# Fitting a nanobody to a four-helix bundle

An aspartate projects from a helix of the target, a four-helix bundle protein from Katanobacteria, and the starting nanobody gathers aromatic and basic side chains around it. Beside this acidic patch runs a helix offering arginines, a lysine and a glutamine.

Target sequence: MLSRQDQLVERLTKFALDCANLLKSLSLTEQNKIYGKQLVRSSSSIGANYVEATVASSKKEFANCVNIARREAKESLYWLNLLRKVSNSTDFIDLVDESEQILRILSAMVKTSKLE

Starting nanobody: QVQLVESGGGSVQAGGSLRLSCAASGQTFLLSQMGWFRQAPGKEREGVAALRVGSGRTYYADSVKGRFTVSLDNAKNTVYLQMNSLKPEDTALYYCAATILFSRRYLSPSEYSYWGQGTQVTVSA

Predicted structure:
């Protein structure tokens, strides 16, 4: 049985891979290439920063790493919405929704870690 | 660990209605989607209806569109399936399912990790 932390790492990893896979279906316009590179970077950074949080040596370090992951989730949402608009594709609706849910999860974790 | 408990099954005549409930407990914080599945004797389990936790976006099998409605009460961690205009073909064991991993295959049983024990629905002609 995966721990709660391991389950979240798995979900964040899948999100990043789903973003990358959806980008493969887009035409290779300059906008799609530029915005897509940004999404690949930000979406994969969510999990990377959360993984760093899982090995934090203090509650403060944990909160900082999760907050960075939260900001990367917010940025991913921005790039997803840009890509949705420029591609005029409904395929992004589910990933926008997932990014919003990840943002809510990480925001709650930051809030809880500050309250102790 | 997520536990799912269905209730509300029973017998009704064709054209009748039933409402199924599924109470979720345990580590529900990371659930991404929940759904209803059914299995008639000798047939494979099939997806009936599903929803995204959070946004509430819903998905339905073609065979139940317009007749069934799935909904979520976040305060009670309970998902419902309202079944109207029931047909004998709707007779099956109905399962509640949930998962933490997002999937666009909302009605595929293989995408769900947690399952209830099922509740029987029988629709007589």
């Amino acid at each position: 049985m995966l721990s709660r932390q391991d389950q979240l790492v798995e979900r964040l990893t899948k999100f990043a891979l789903d973003c990358a896979n959806l980008l493969k279906s887009l035409s290779l316009t300059e906008q799609n290439k530029i915005y897509g590179k940004q999404l690949v970077r930000s979406s994969s950074s969510i999990g990377a920063n959360y993984v760093e949080a899982t090995v934090a040596s203090s509650k403060k370090e944990f909160a900082n790493c999760v907050n960075i992951a939260r900001r990367e989730a917010k940025e991913s949402l921005y790039w997803l919405n840009l890509l949705r608009k420029v591609s005029n594709s409904t395929d992004f609706i589910d990933l926008v929704d997932e990014s919003e849910q990840i943002l809510r999860i990480l925001s709650a974790m930051v809030k809880t870690s500050k309250l102790e | 660990q997520v536990q799912l408990v269905e209730s509300g099954g029973g017998s009704v005549q064709a054209g009748g209605s039933l409402r199924l409930s599924c109470a979720a407990s345990g580590q529900t914080f990371l659930l991404s989607q929940m759904g209803w599945f059914r299995q008639a004797p000798g047939k494979e389990r099939e997806g009936v209806a599903a929803l995204r936790v959070g946004s509430g976006r819903t998905y339905y099998a073609d065979s139940v569109k317009g007749r069934f409605t799935v909904s979520l009460d976040n305060a009670k961690n309970t998902v419902y399936l309202q079944m109207n205009s029931l047909k004998p073909e709707d007779t099956a064991l109905y399962y509640c399912a949930a998962t933490i991993l997002f999937s666009r295959r909302y009605l595929s049983p293989s995408e769900y990790s947690y399952w209830g024990q099922g509740t029987q629905v029988t629709v007589s002609a």

Every structure and binding outcome here is computed rather than measured. Numbering is sequential along each chain, not by an antibody scheme. Substitutions are always in the binder, and each trial modifies the parent sequence, the best design so far. CDR1, CDR2 and CDR3 are the binding loops.

## Trial 1

Leu30 in CDR1 rests against target Leu8 and Ile105, while CDR2's Val53 backbone and Tyr59 hydrogen-bond to target Gln101 and Asp94, respectively. Does changing leucine 30 to valine, valine 53 to leucine and tyrosine 59 to arginine sacrifice binding strength?

Result: Yes, much predicted strength is sacrificed. No reliable arrangement emerges. The shorter valine may fall short of the hydrophobic patch, but no substitution is tested alone.

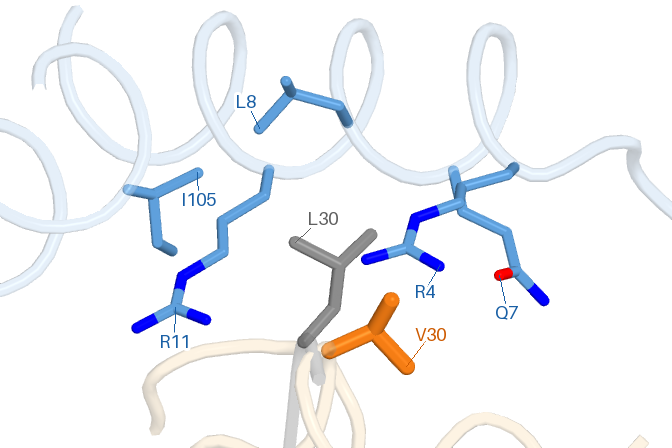
Leucine 30 to valine, overlaid on the parent's pose near target Leu8 and Ile105, with the old side chain gray, the new orange and target residues blue. Only one of the repeated predictions is pictured each time, with dashes for its possible hydrogen bonds; some don't hold up in repeat predictions, and the text doesn't count them.

## Trial 2

Gln27 in CDR1 grazes target Gln7, and Ile100 in CDR3 leans on it. Does changing glutamine 27 to glutamate and isoleucine 100 to valine reduce affinity?

Result: No, predicted affinity seems to increase, and both substitutions are kept. Val100 still meets Gln7, Glu27 finds no steady partner, and Val53 loses its backbone bond to target Gln101. These contacts do not explain the gain.

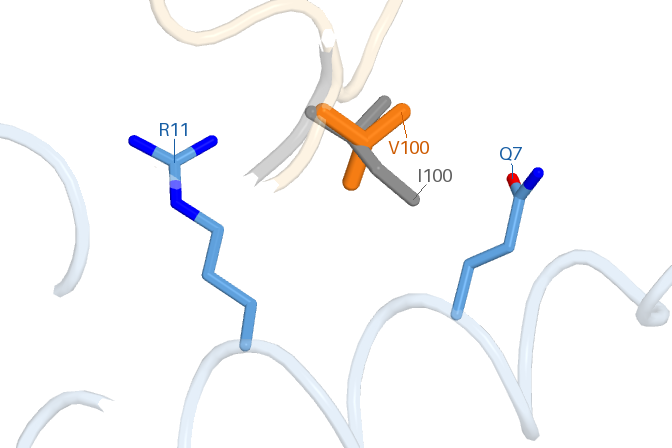
Isoleucine 100 to valine, beside target Gln7 and Arg11.

## Trial 3

Leu31 in CDR1 brushes target Arg11, Arg57 in CDR2 skims target Ile93 and Asp97, and Leu101 in CDR3 lies across target Glu10, Arg11 and Lys14. Would you expect leucine 31 to phenylalanine, arginine 57 to threonine and leucine 101 to methionine to leave the target bound more firmly?

Result: No, far less firmly, by prediction. The binder's placement becomes uncertain, leaving the cause unresolved.

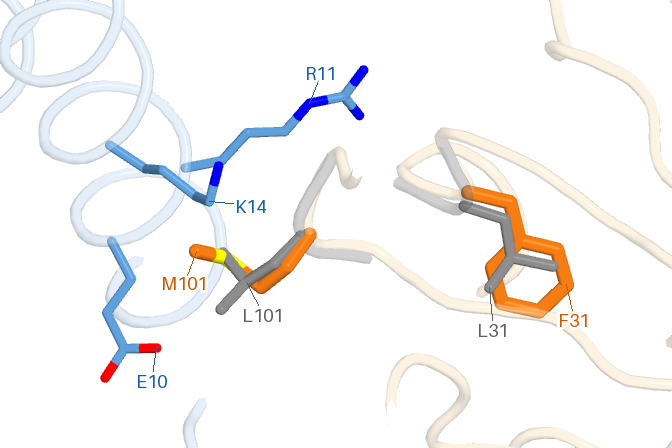
Leucine 101 to methionine and leucine 31 to phenylalanine, with target Glu10, Arg11 and Lys14.

## Trial 4

Leu31 lightly contacts target Arg11, and Arg104 in CDR3 presses against target Asp94. Does changing leucine 31 to phenylalanine and arginine 104 to serine improve binding?

Result: Yes, a predicted improvement, and both carry forward. Phe31 only brushes target Arg11 and Gln101, and Ser104 grazes Asp94. A small polar residue may fit more easily there, though such faint contacts explain little.

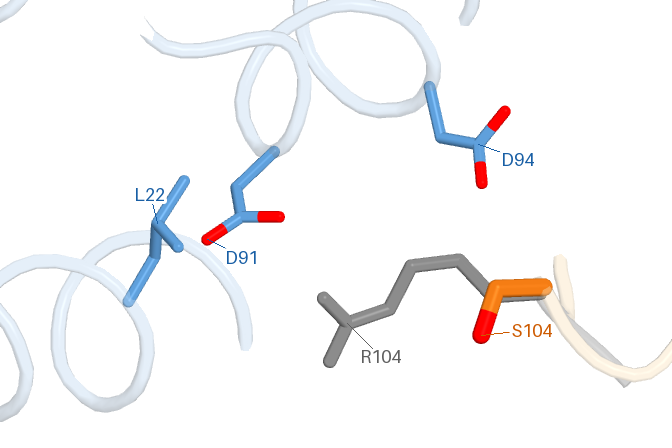
Arginine 104 to serine, near target Asp91 and Asp94.

## Trial 5

Ser55 in CDR2 sits against target Asp97, and Leu101 spans target Glu10, Arg11 and Lys14. Does the variant with serine 55 to arginine and leucine 101 to tyrosine lose affinity?

Result: Yes, much of the computed affinity is lost. No dependable complex appears; either larger side chain could crowd its helix.

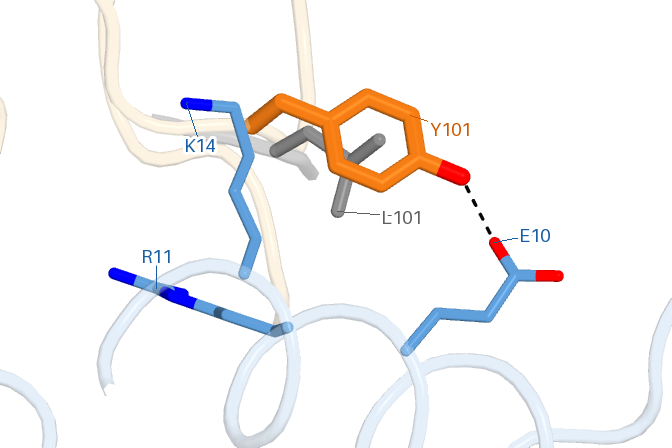
Leucine 101 to tyrosine, with target Glu10, Arg11 and Lys14.

## Trial 6

Tyr59 now only skims target Asp94. Leu101 covers target Glu10, Arg11 and Lys14, and neighboring Phe102 lies against target Asp94 and Glu98. What does changing tyrosine 59 to arginine, leucine 101 to proline and phenylalanine 102 to alanine do to the strength of the complex?

Result: It greatly strengthens the modelled complex, and all three join the parent sequence. Pro101 retains Glu10 and Lys14, Ala102 keeps Glu98 and a backbone hydrogen bond to Lys14, and Arg59 has no lasting contact. Binder Arg52 now meets Asp94, Arg57 switches its salt bridge from target Asp97 to Asp94, and Glu27 gains a backbone bond to target Gln7, although Phe29 leaves target Ile105. Plausibly, removing the phenyl ring opens Asp94 to the arginines while proline stiffens CDR3.

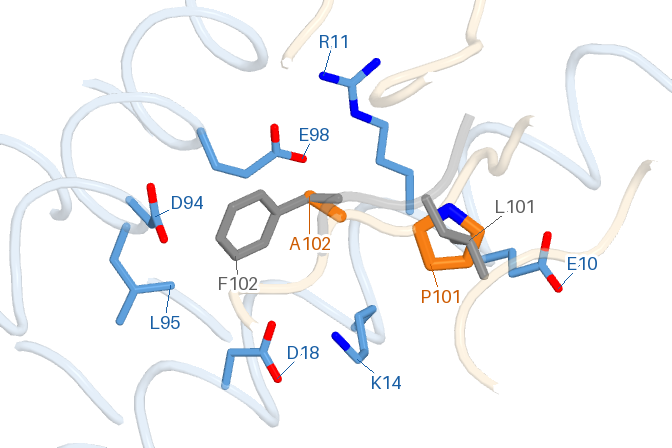
Phenylalanine 102 to alanine and leucine 101 to proline, with target Glu10, Lys14, Asp94 and Glu98.

## Trial 7

In CDR3, Ser103 grazes target Lys14 and Tyr114 hydrogen-bonds to target Gln7. Does changing serine 103 to lysine and tyrosine 114 to phenylalanine sacrifice binding strength?

Result: Yes, predicted strength falls sharply, with no trustworthy placement. Phenylalanine lacks tyrosine's hydrogen-bonding hydroxyl, and the new lysine may repel Lys14.

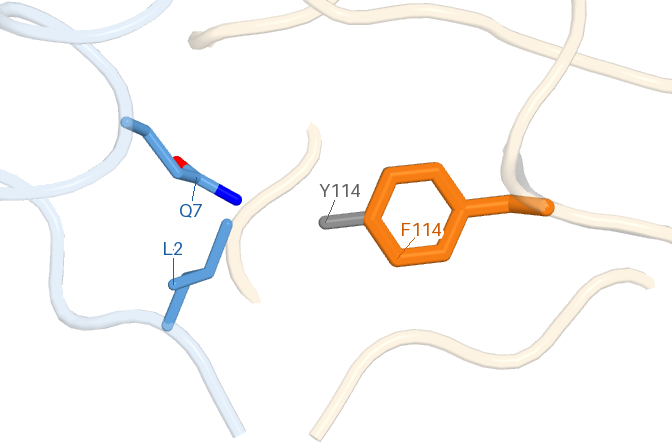
Tyrosine 114 to phenylalanine, overlaid on the parent's pose near target Leu2 and Gln7.

## Trial 8

Ala102 contacts target Lys14 and Glu98, while Tyr114 bonds to target Gln7. Does changing alanine 102 to threonine and tyrosine 114 to glycine reduce affinity?

Result: Yes, computed affinity seems to decrease steeply. Thr102 preserves alanine's contacts, but Gly114 holds nothing. Binder Glu27 loses its bonds to target Arg4 and Gln7, and Phe29 leaves Arg4, suggesting that Tyr114 helps seat CDR1.

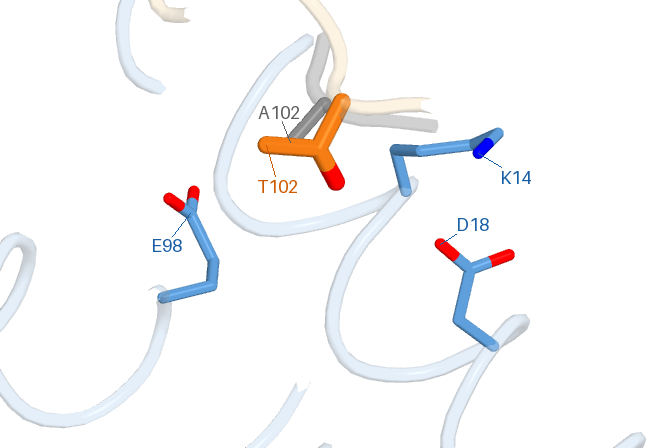
Alanine 102 to threonine, near target Lys14, Asp18 and Glu98.

## Trial 9

Glu27 forms a salt bridge with target Arg4, and Pro101 rests on target Glu10 and Lys14. Do you think reverting glutamate 27 to glutamine and proline 101 to leucine leaves the target bound more firmly?

Result: No, less firmly, in the prediction. Gln27 still touches Arg4 and hydrogen-bonds to target Gln7, while Leu101 regains target Arg11. Losing the charge pair, proline's rigidity or both may outweigh that added contact.

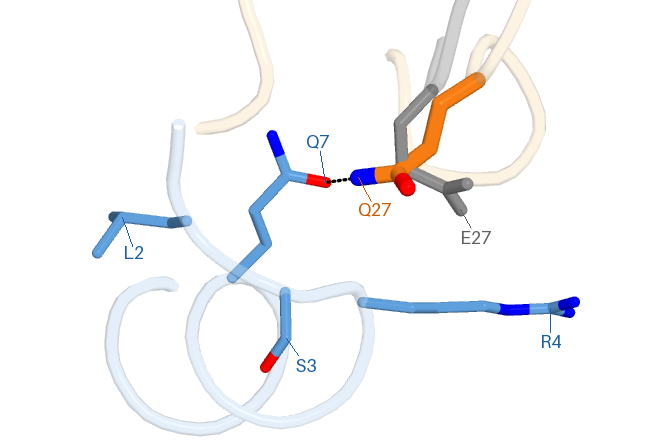
Glutamate 27 to glutamine, beside target Arg4 and Gln7.

## Trial 10

Ser55 hydrogen-bonds to target Asp97, and Pro101 meets target Glu10 and Lys14. Does changing serine 55 to lysine and proline 101 to tyrosine improve binding?

Result: No, a large predicted regression, without a settled binding mode. As in trial 5, a long basic residue accompanies Tyr101, so either could be too bulky.

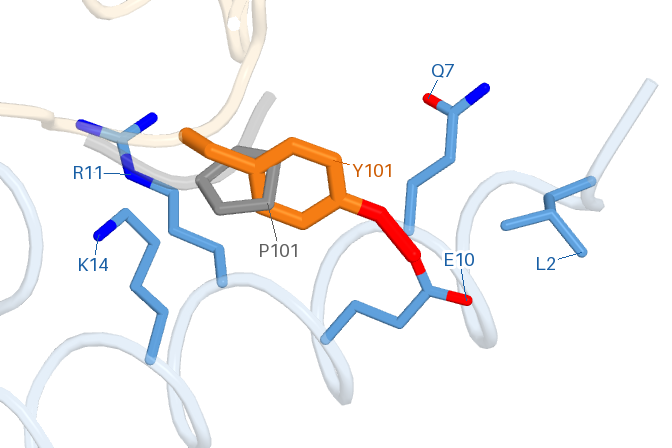
Proline 101 to tyrosine, with target Glu10, Arg11 and Lys14.

## Trial 11

Phe31 brushes target Arg11, Pro101 touches target Glu10 and Lys14, and Tyr106 in CDR3 lies against target Asp94, hydrogen-bonding to it. Does the variant with phenylalanine 31 to aspartate, proline 101 to tyrosine and tyrosine 106 to arginine lose affinity?

Result: Yes, expected affinity drops heavily, and the interface cannot be reliably modelled. Tyr101 is again a suspect, as is losing Tyr106's hold on Asp94.

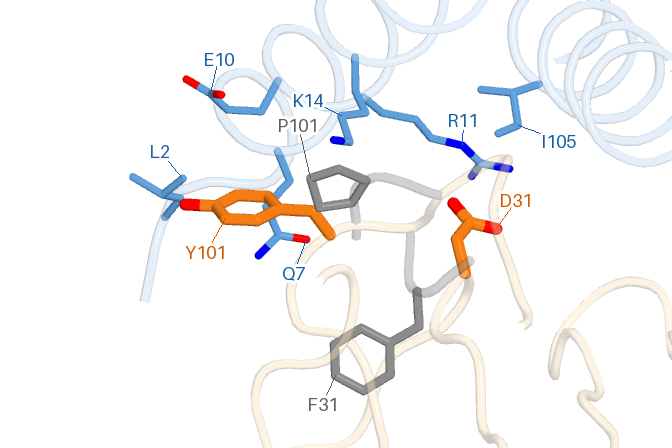
Proline 101 to tyrosine and phenylalanine 31 to aspartate, with target Glu10, Arg11 and Lys14.

## Trial 12

Gly54 in CDR2 just reaches target Gln101, and Ser104 now hydrogen-bonds to target Asp94. What does changing glycine 54 to tryptophan and serine 104 to arginine do to the strength of the complex?

Result: It greatly weakens the predicted complex, leaving its geometry uncertain. Earlier designs accommodated binder Arg104, so tryptophan's bulk may be the greater problem.

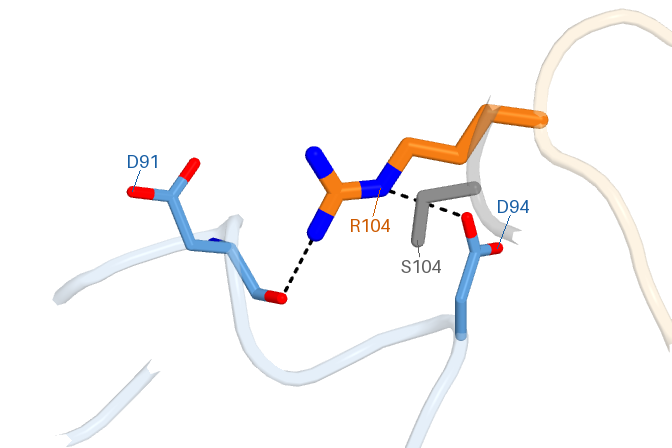
Serine 104 to arginine, with target Asp91 and Asp94.

## Trial 13

Leu30 nestles among target Arg4, Gln7, Leu8 and Ile105. Gly54 skims target Gln101, and Pro101 meets target Glu10 and Lys14. Does changing leucine 30 to aspartate, glycine 54 to asparagine and proline 101 to methionine sacrifice binding strength?

Result: Yes, predicted strength is sacrificed. Asn54 gains hydrogen bonds to the target's Asp97, Glu100 and Arg104, and Met101 adds target Arg11. However, Asp30 keeps only Ile105 and its backbone bond to Arg11, and binder Val100 loses its packing. The new polar bonds probably cannot repay the lost nonpolar fit.

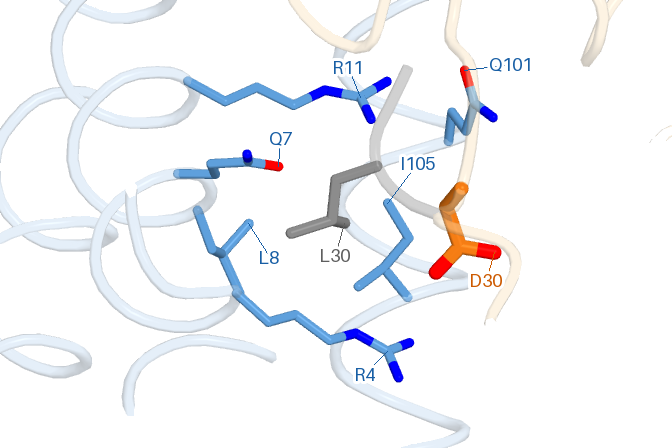
Leucine 30 to aspartate, near target Leu8, Arg11 and Ile105.

## Trial 14

Leu30 covers target Leu8 and Ile105, Gly54 borders target Gln101, and Ser104 bonds to target Asp94. Does changing leucine 30 to tryptophan, glycine 54 to aspartate and serine 104 to glycine reduce affinity?

Result: Yes, modelled affinity seems to decrease greatly, and no clear docking emerges. Tryptophan may overfill leucine's place, aspartate may repel the acidic helix, and glycine removes a hydroxyl.

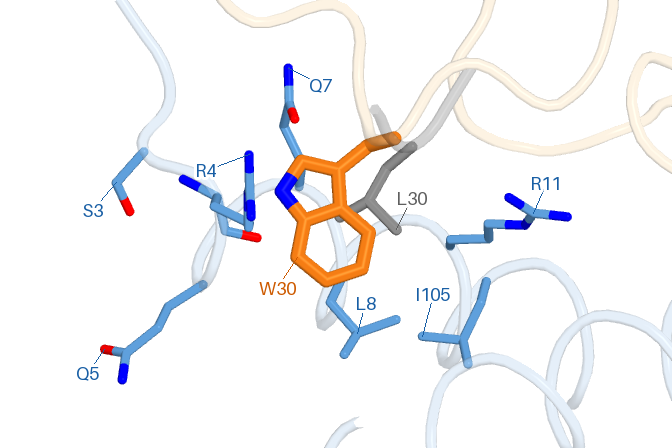
Leucine 30 to tryptophan, overlaid on the parent's pose near target Arg4, Leu8 and Ile105.

## Trial 15

Ser104 and Tyr106 both hydrogen-bond to target Asp94. Would you expect serine 104 to threonine and tyrosine 106 to aspartate to leave the target bound more firmly?

Result: No, far less firmly, by computation, with no convincing arrangement. Threonine retains a hydroxyl, so repulsion between the new aspartate and Asp94 seems the likelier cause.

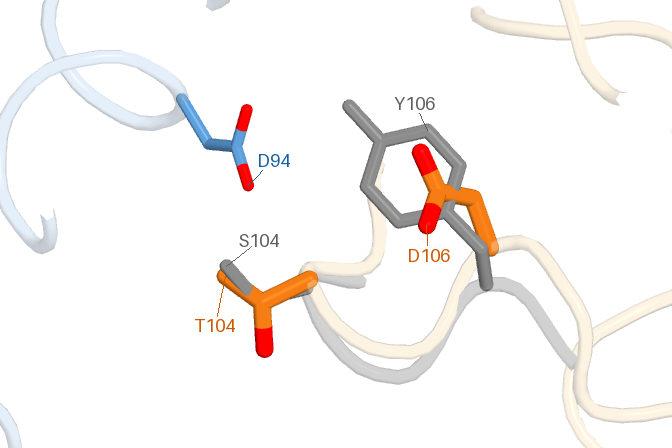
Serine 104 to threonine and tyrosine 106 to aspartate, with target Asp94.

## Trial 16

Gly54 grazes target Gln101, while Ala102 touches target Glu98 and bonds through its backbone to target Lys14. Does changing glycine 54 to asparagine and alanine 102 to lysine improve binding?

Result: No, a severe predicted regression, with the binder's position unresolved. Asn54 is accommodated in trial 13, which points tentatively to lysine's length or its charge near Lys14.

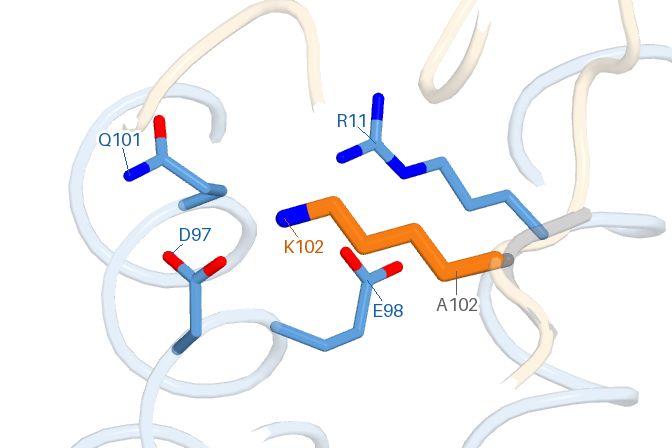
Alanine 102 to lysine, overlaid on the parent's pose near target Arg11 and Glu98.

## Trial 17

Arg52 in CDR2 forms a salt bridge with target Asp94, to which Tyr106 hydrogen-bonds. Does the variant with arginine 52 to tyrosine and tyrosine 106 to aspartate lose affinity?

Result: Yes, much predicted affinity is lost, and no well-defined complex results. Removing a positive charge while adding a negative one probably suits this acidic patch poorly.

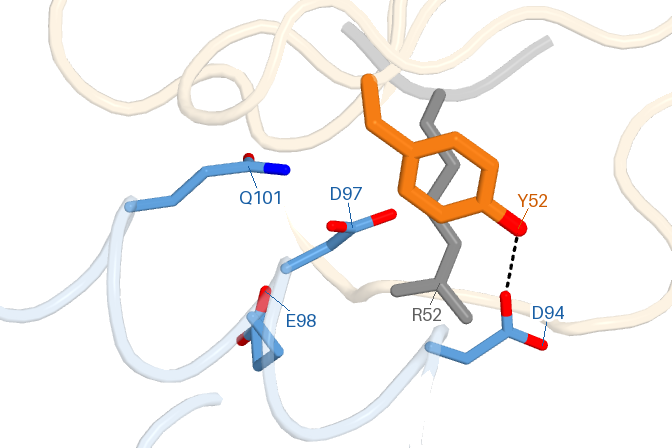
Arginine 52 to tyrosine, with target Asp94, Asp97 and Glu98.

## What the target wants

The best design overall comes from trial 6 and is predicted to bind far better than the start. It carries the new residues Glu27, Phe31, Arg59, Val100, Pro101, Ala102 and Ser104.

Final sequence: QVQLVESGGGSVQAGGSLRLSCAASGETFLFSQMGWFRQAPGKEREGVAALRVGSGRTRYADSVKGRFTVSLDNAKNTVYLQMNSLKPEDTALYYCAATVPASSRYLSPSEYSYWGQGTQVTVSA

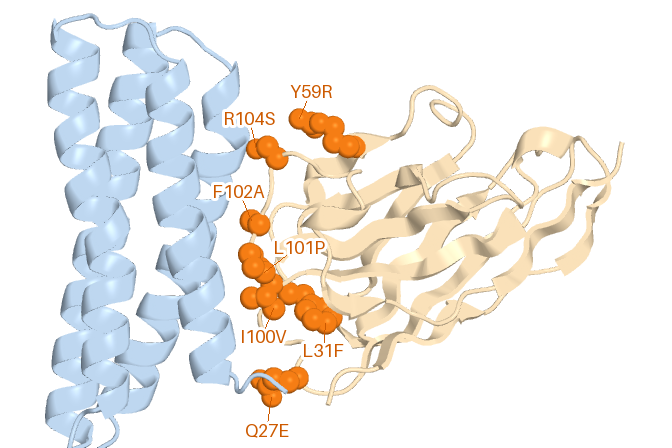
The final complex, with the target pale blue, the binder pale orange and side chains that differ from the start as orange spheres.

Every trial combines substitutions, so individual preferences remain inferences. Around target Asp94, the predictions favor positive charge from binder Arg52 and Arg57 and hydroxyl-bearing Ser104 and Tyr106, with small, polar Ser55 beside target Asp97.

Along the target's first helix, they favor acidic Glu27 near target Arg4, Tyr114 hydrogen-bonding to target Gln7, and medium-sized, nonpolar Leu30 bridging target Leu8 and Ile105. Compact Val100, Pro101 and Ala102 complete the fit, preserving the backbone bond to target Lys14.

The predictions disfavor designs with tyrosine at binder position 101, aspartate at 106, long basic side chains at 55 or 102, or replacements for Leu30, Gly54 or Tyr114. Matching size and charge appears to matter more than adding contacts.